# Substitutions in an antibody Fv against a GIY-YIG domain-containing protein

The target is a GIY-YIG domain-containing protein, or possibly one domain of it: MKQAYIYILFNKPNGTLYVGVTSNLIKRIYEHKNKVADGFTKKYGVDKLGYYEIFDDIENAILRDKQLKGGSRAKKLELIINSNPNWRDLYEDLV

The starting heavy chain (HC) and light chain (LC), each numbered sequentially: VH: EVTLKESGPALVKPTQTLTLTCTFSGFSLSEKKNGVGWIRQPPGKALEWLANINSEDKKYYNPSLKNRLTISKDTSKNQVVLTMTNMDPVDTATYYCARREFGPFNVWGQGTMVTVSS VL: DIQMTQSPSSLSASVGDRVTITCLASEDTNDLLAWYQQKPGKAPKLLIYATDYLQSGVPSRFSGSGSGTDYTLTISSLQPEDFATYYCQQFSIKTPTFGGGTKVEIK

Predicted structure:
Amino acid sequence: MKQAYIYILFNKPNGTLYVGVTSNLIKRIYEHKNKVADGFTKKYGVDKLGYYEIFDDIENAILRDKQLKGGSRAKKLELIINSNPNWRDLYEDLV
Amino acid sequence: EVTLKESGPALVKPTQTLTLTCTFSGFSLSEKKNGVGWIRQPPGKALEWLANINSEDKKYYNPSLKNRLTISKDTSKNQVVLTMTNMDPVDTATYYCARREFGPFNVWGQGTMVTVSS
Amino acid sequence: DIQMTQSPSSLSASVGDRVTITCLASEDTNDLLAWYQQKPGKAPKLLIYATDYLQSGVPSRFSGSGSGTDYTLTISSLQPEDFATYYCQQFSIKTPTFGGGTKVEIK
């Protein structure tokens, strides 16, 4: 069974956010940190994992990604703060 | 340009404590992406990771050597220090420090040979 | 700990040969695997990171592949300067581990 993920990156608490979807969360976050994944995250230093969700189906992850990208900044902030109020880089828990 | 250099004694007697200093330039441990690690290599043998320290002062040790190792940093001096207690002749090796950028060791020092002998 | 088993431990090859070296992990490394080259008397040099990313300045004849627990370093056409010992290393957990090395010798 292949899992899929949506994730929200940040550069600093209450800072710039980036929403993405992937089938390999750990590698994708590493790619953002090493500045080889996305021009926006490279340019603005958006490389810390603030929030993620796990899906059994890539189609559902893609729908969730579109929902988050179409939603407000306040909604993204709420997702982070509710589960990660101290703005920890959650990547440290996965590696 | 990133560089690292190891310094410390070339000869240590059994049971003594080894202290090695890594002095580096071209990067800072004030930047979250950076870390420094220590790796050793006995003559003719494989690489063995010893310890890492990152910009947030988080420290990680090889489990088989954890009770003998201490790593620390001085960010203002661009230095990382490793101590290893109760040295034994089997600890004879070249000791390297190296920069980590979120994972692999992308720049290495030249290494310093440490011989443990009476 | 994640144990890394590297094979072969040594091999002999001629200039121009295609060389493959394998690295097996005891657990999934999530593609966070590196390859290093070490020549006698010198420090290791990073070649490949995160399975298949070529480090800057490394010739394109070097490539990496694999996923999960199985990884491969390939040299498409061996050159005289490639005779060295090669190490894999996982960095998928906080305590990285190296493979035992593969010595590549001239035939």

All structures and outcomes here are computed, and none is measured by experiment.

## The target's Y30 helix and its C-terminal end

Trial 1. True or false: LC L32→F, in CDR-L1, changes the starting design's predicted binding very little?

Result: False; predicted binding deteriorates sharply. The leucine nestles against target I26, K27 and Y30, whereas the variant has no reliable bound structure. A rigid ring may be too large for this spot. The starting design remains the current lead.

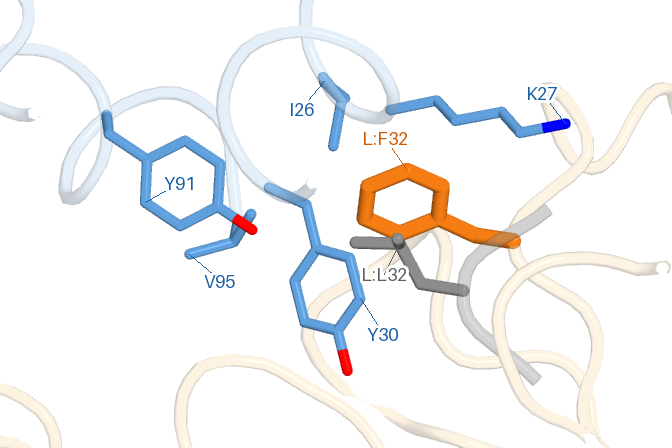
LC L32→F, with the old side chain gray, the new one orange, and target I26, K27, Y30, Y91 and V95 blue. Throughout, dashed lines are the polar contacts of just the one model drawn; the text goes by what most predictions agree on, which may be fewer bonds.

Trial 2. Is HC F102→Y / LC D31→N a gain or a loss for binding?

Result: A predicted loss, so neither is kept. In the current lead, F102 of CDR-H3 rests on target K33, and D31 of CDR-L1 forms a salt bridge with target K27. The variant cannot be placed with confidence. Neutralizing the aspartate is a plausible cost, though the added hydroxyl may also matter.

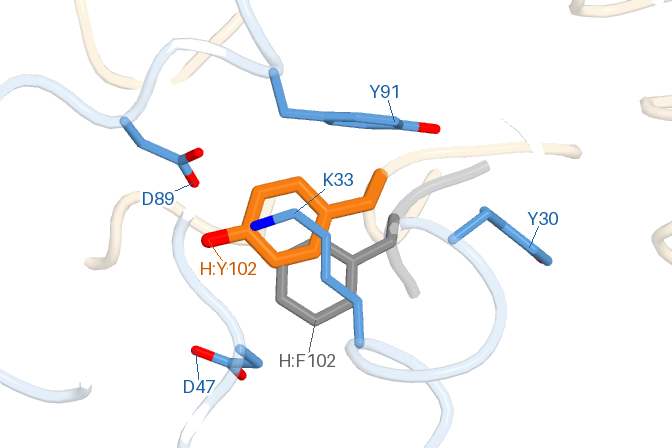
HC F102→Y with target Y30, K33, D47, D89 and Y91.

Trial 3. Does HC E56→R / LC K94→Y strengthen binding?

Result: No, modelled binding gets much weaker, and the pair is dropped. E56 of CDR-H2 lies near the like-charged target E92, while K94 of CDR-L3 leans on target V95. Charge reversal looks helpful on paper, but the variant's pose is too uncertain to show what outweighs it.

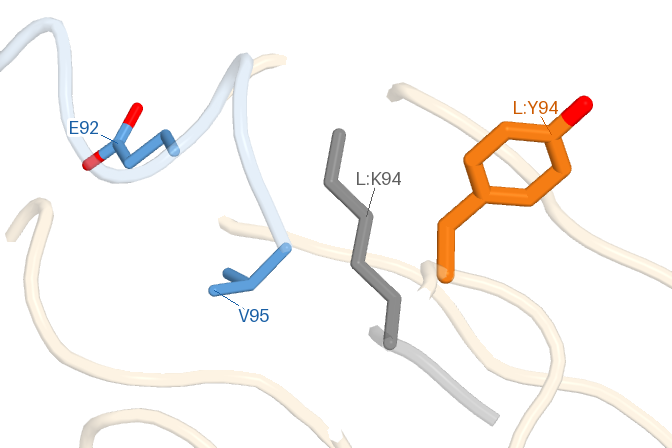
LC K94→Y with target E92 and V95.

Trial 4. Is binding better after HC F102→L, or not?

Result: Better, by prediction, and this becomes the current lead. The leucine keeps the contact with target K33 and adds target Y30, although HC P104 loses its packing there. A branched aliphatic side chain may fit between these two helix residues more easily than a flat ring.

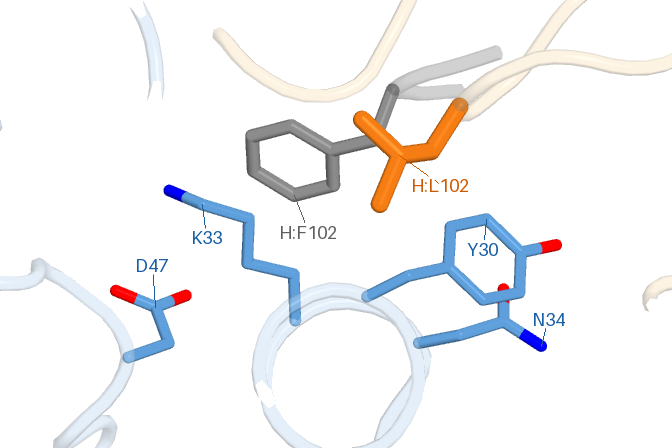
HC F102→L with target Y30, K33, N34 and D47.

## CDR-L2, CDR-H1 and the surrounding loops

Trial 5. Would LC D52→M/Y53→M count as affinity maturation?

Result: No, it badly erodes predicted affinity and is discarded. In CDR-L2, D52 pairs with the charge of target K27, while Y53 hydrogen-bonds to target E31 and lies against both it and target V36. Methionine can replace neither polar interaction, which may be why no dependable complex emerges.

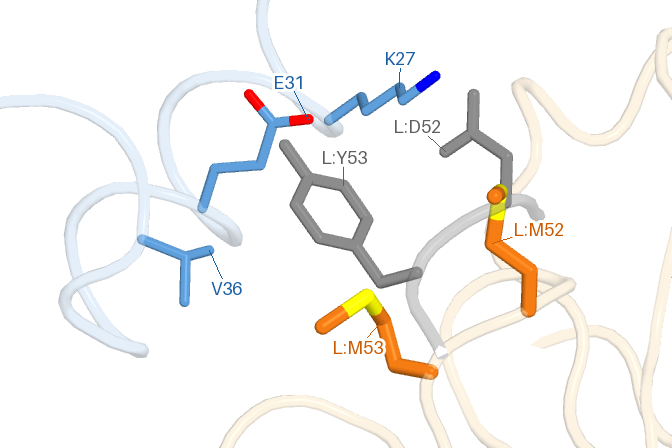
LC D52→M/Y53→M with target K27, E31 and V36.

Trial 6. If the current lead acquires HC K33→Y, which way does binding move?

Result: Upward in the prediction, so the tyrosine stays. The CDR-H1 lysine has no stable partner, but the tyrosine packs against target K33 and D47 and hydrogen-bonds to both. Salt bridges also appear from HC K32 to target D47 and from LC K94 to target E92, while HC K58 loses its bridge to that glutamate. A ring with a polar tip seems well suited to this charged patch.

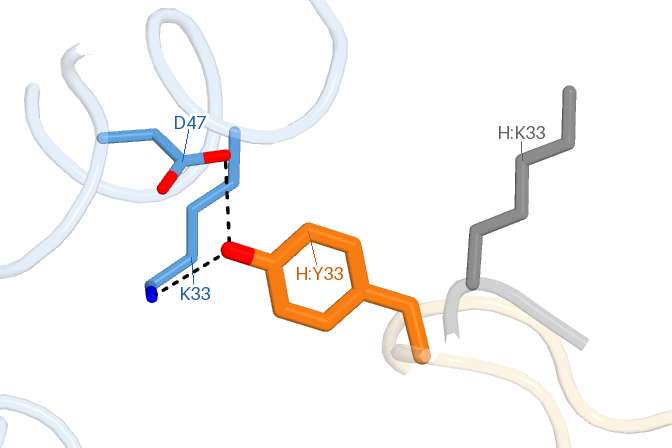
HC K33→Y with target K33 and D47.

Trial 7. True or false: LC T51→I/F91→I makes little difference to binding?

Result: False; computed binding falls steeply, and the current lead stands. T51 of CDR-L2 only grazes target K27, while F91 of CDR-L3 sits against target Y30. The variant finds no convincing pose. Lost aromatic packing or extra bulk in CDR-L2 could each be responsible.

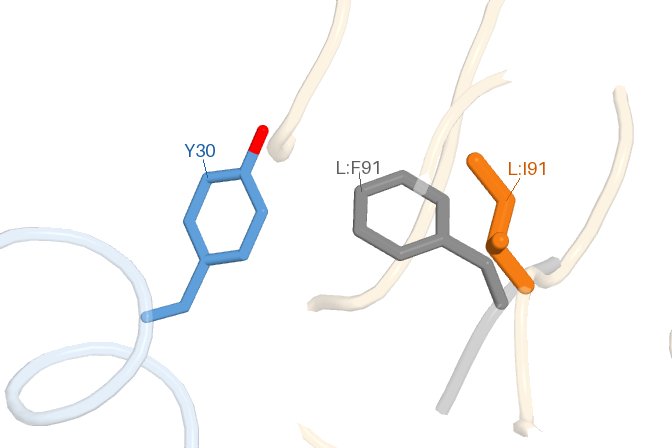
LC F91→I, overlaid on the earlier design's pose, with target Y30.

Trial 8. Would you call HC P104→F / LC N30→I a gain or a loss?

Result: A large predicted loss, so both are set aside. P104 of CDR-H3 brushes target Y30, and N30 of CDR-L1 contacts target I26. Hydrophobic replacements might seem to suit those partners, yet the variant's placement is unreliable, and the contacts do not reveal why.

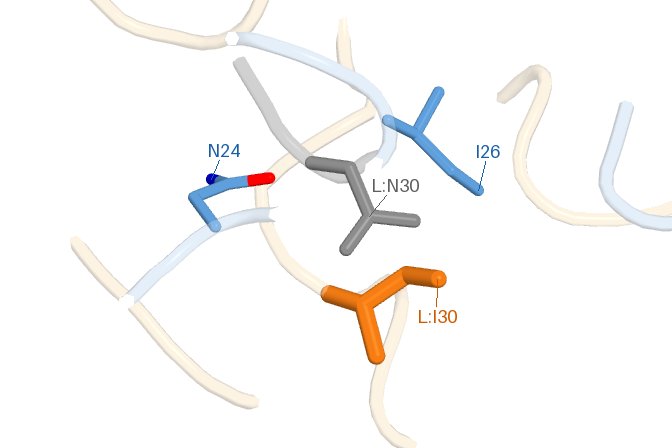
LC N30→I with target N24 and I26.

Trial 9. Does HC Y33→T/Y60→N strengthen binding?

Result: No, it is predicted to weaken, and both tyrosines remain. Threonine loses the hydrogen bonds and packing with target K33 and D47, probably because it is too short. HC K32 also lets go of target D47, and LC K94 of target E92. HC position 60, in CDR-H2, makes no lasting contact either way, so suspicion falls mainly on the threonine.

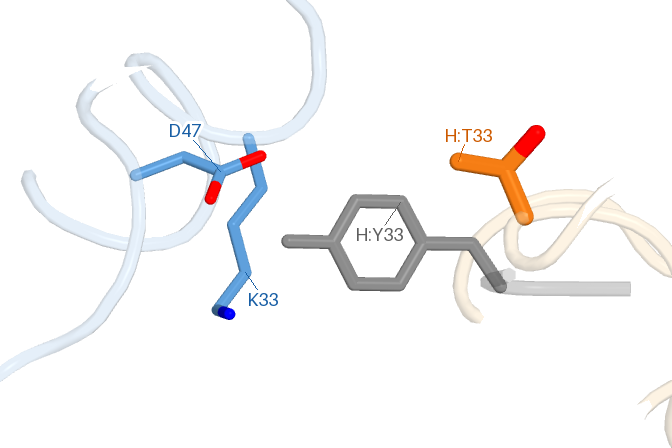
HC Y33→T with target K33 and D47.

## The light chain near target I26

Trial 10. Is binding better after LC N30→H/T51→A, or not?

Result: Better in the model, and both join the current lead. Histidine lies against target I26 as the asparagine does, and alanine gives up a faint touch on target K27. The ring may offer the isoleucine a broader surface, but the contacts change little and neither substitution can claim the credit alone.

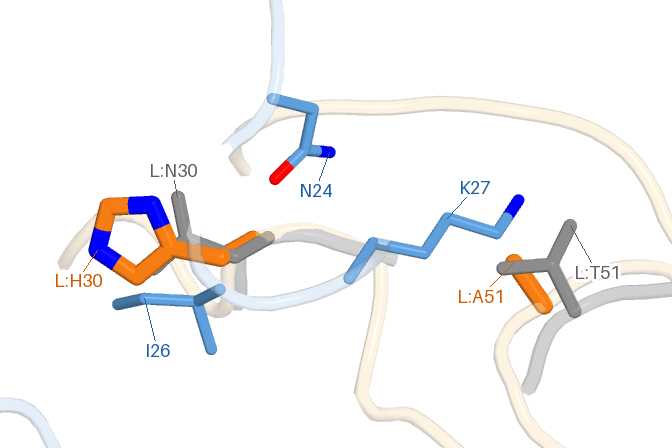
LC N30→H/T51→A with target N24, I26 and K27.

Trial 11. Would LC S92→W be an affinity-maturing change?

Result: No, expected affinity erodes severely, and it is not adopted. This CDR-L3 serine just skims target L94 and V95. With tryptophan there is no trustworthy pose, suggesting that the space beside them cannot take a double ring.

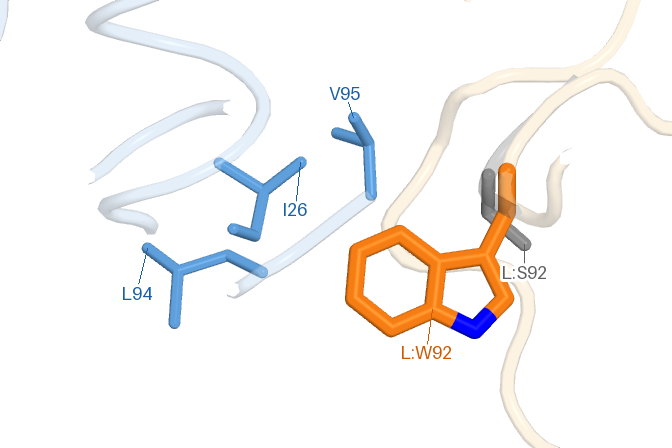
LC S92→W with target I26, L94 and V95.

Trial 12. Suppose the current lead acquires HC P104→V / LC S92→L: where does binding go?

Result: Upward, by prediction, and both carry forward. The valine, like the proline, hardly reaches target Y30. The leucine trades the serine's glancing contacts for packing on target I26. Meanwhile LC I93 leaves target V95, and LC K94 loses hydrogen bonds to the backbone of target E92 and V95. The new hydrophobic contact may outweigh these losses, though the valine could contribute too.

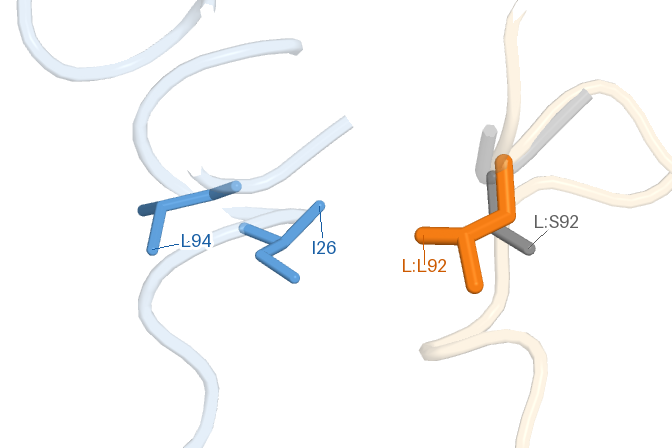
LC S92→L with target I26 and L94.

## CDR-H1 and the two CDR3 loops

Trial 13. True or false: HC K32→R / LC P96→L leaves binding much as it is?

Result: False; modelled binding deteriorates, so the pair is left behind. Arginine preserves the salt bridge to target D47 and the like-charge encounter with target K48, but also comes close to the positive target K33. HC Y33 loses its packing against target D47, while the HC L102 backbone gains a hydrogen bond to target Y30. Added repulsion is one possible cause. Another is a reshaped CDR-L3, although neither residue at LC position 96 holds the target.

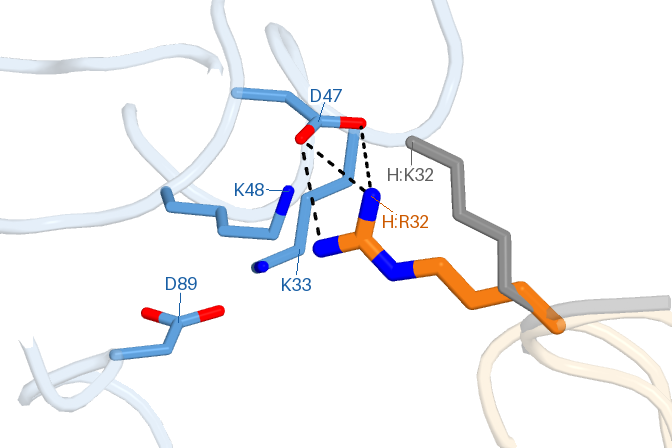
HC K32→R with target K33, D47, K48 and D89.

Trial 14. Is HC R100→N a gain or a loss?

Result: A predicted gain, and it enters the current lead. Neither residue at this CDR-H3 position steadily touches the target, so contacts do not explain the outcome. An indirect effect on loop shape or charge is possible.

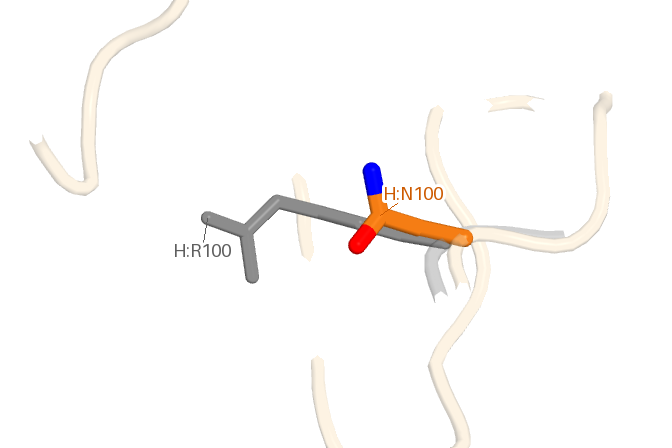
HC R100→N, with no target residue near enough to draw.

Trial 15. Does HC Y33→G / LC L92→F tighten binding?

Result: No, computed binding gets weaker, and neither is retained. Phenylalanine keeps target I26 and adds target V95, while LC L32 shifts from target K27 to Y30. Glycine, however, makes none of the tyrosine's contacts with target K33 and D47, and the neighboring HC K32 salt bridge disappears. Those losses probably exceed anything the new ring supplies.

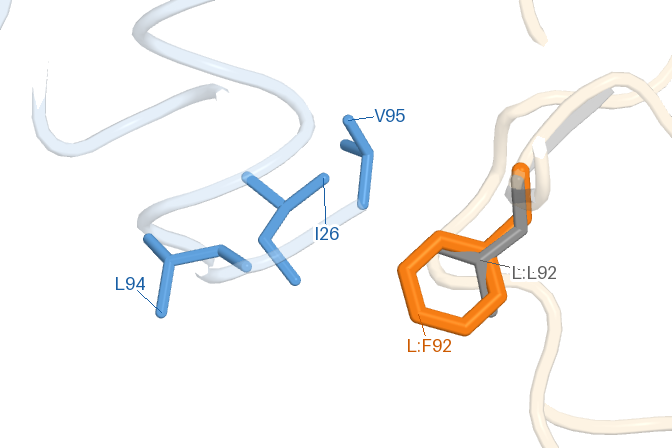
LC L92→F with target I26, L94 and V95.

## Around target K27

Trial 16. Is binding better after LC L32→R, or not?

Result: Not; it is predicted to be far worse, and leucine stays. In the current lead it fits against target I26 and K27, while the arginine variant has no well-defined pose. Since phenylalanine also fares badly, limited room is a reasonable inference, perhaps compounded here by a positive charge beside the target's lysine.

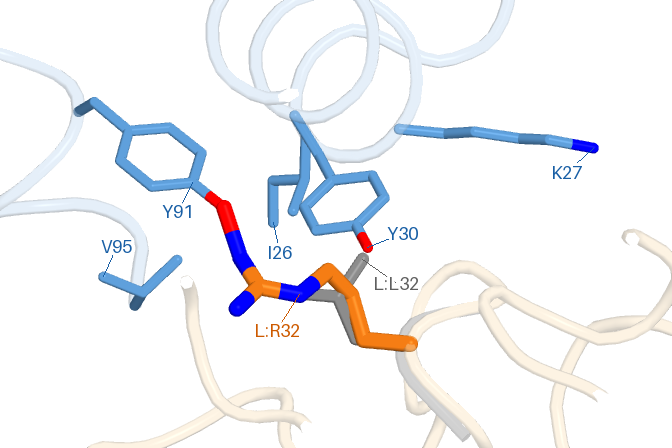
LC L32→R with target I26, K27, Y30, Y91 and V95.

Trial 17. Would HC Y33→N / LC A50→W mature affinity?

Result: No, predicted affinity drops heavily, leaving the current lead unchanged. A50 of CDR-L2 tucks against target Y30, and its backbone hydrogen-bonds to target K27. Tryptophan could block so close an approach, while replacing HC Y33 risks the contacts with target K33 and D47. The variant yields no credible complex, and the two effects cannot be separated.

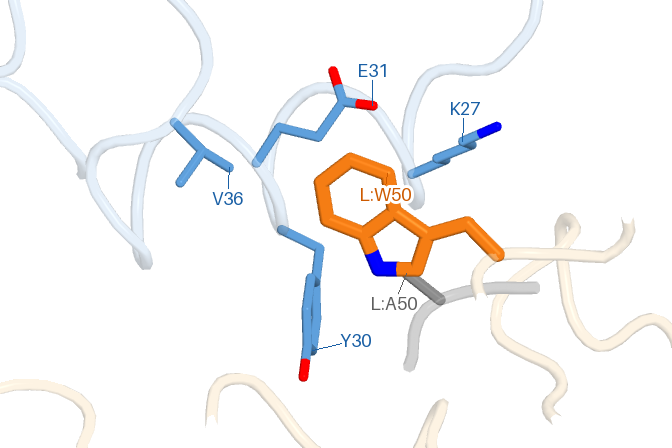
LC A50→W with target K27, Y30, E31 and V36.

Trial 18. If the current lead takes on LC D31→K, in which direction does binding move?

Result: Downward in the prediction, so the aspartate is kept. Lysine still lies against target K27, but the salt bridge becomes a meeting of two positive charges. A new hydrogen bond from the LC H30 backbone to target N24 apparently does not compensate.

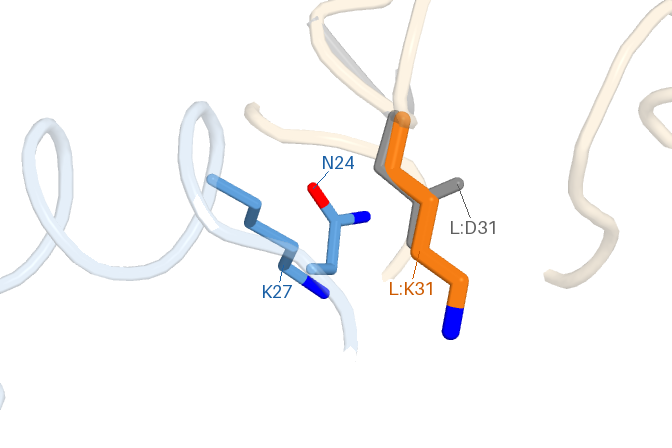
LC D31→K with target N24 and K27.

## The whole interface

The best design overall comes from trial 14 and is predicted to bind far better than the start, with a confidently modelled interface. It carries HC K33→Y/R100→N/F102→L/P104→V and LC N30→H/T51→A/S92→L.

Final sequence: VH: EVTLKESGPALVKPTQTLTLTCTFSGFSLSEKYNGVGWIRQPPGKALEWLANINSEDKKYYNPSLKNRLTISKDTSKNQVVLTMTNMDPVDTATYYCARNELGVFNVWGQGTMVTVSS VL: DIQMTQSPSSLSASVGDRVTITCLASEDTHDLLAWYQQKPGKAPKLLIYAADYLQSGVPSRFSGSGSGTDYTLTISSLQPEDFATYYCQQFLIKTPTFGGGTKVEIK

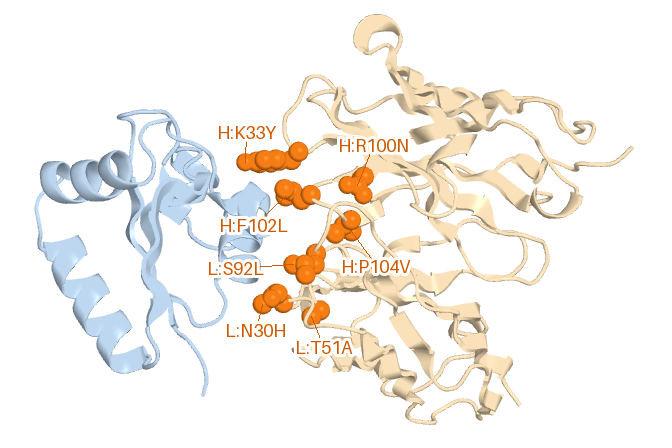
The final complex, with the target pale blue, the binder pale orange, and side chains that differ from the start as orange spheres.

The predictions favor close, moderately sized packing along the target helix bearing I26, K27 and Y30. LC L32 covers target I26 and K27, with LC H30 and L92 also meeting the isoleucine. LC Y49, A50 and F91 surround target Y30, and HC L102, preferred over phenylalanine, spans target Y30, K33 and N34.

They also favor matched polar partners. The acidic LC D31 and D52 pair with target K27, while the basic HC K32 and LC K94 pair with target D47 and E92, respectively. Tyrosines serve where packing and hydrogen bonding combine: HC Y33 at target K33 and D47, and LC Y53 at target E31. Away from direct contact, asparagine is preferred to arginine at HC position 100.

The predictions argue against positive charge beside target K27, side chains larger than leucine at LC position 32, and tryptophan at LC position 92. On the less direct evidence of paired substitutions, they also discourage enlarging LC A50 or giving up the rings of HC Y33, LC Y53 and LC F91.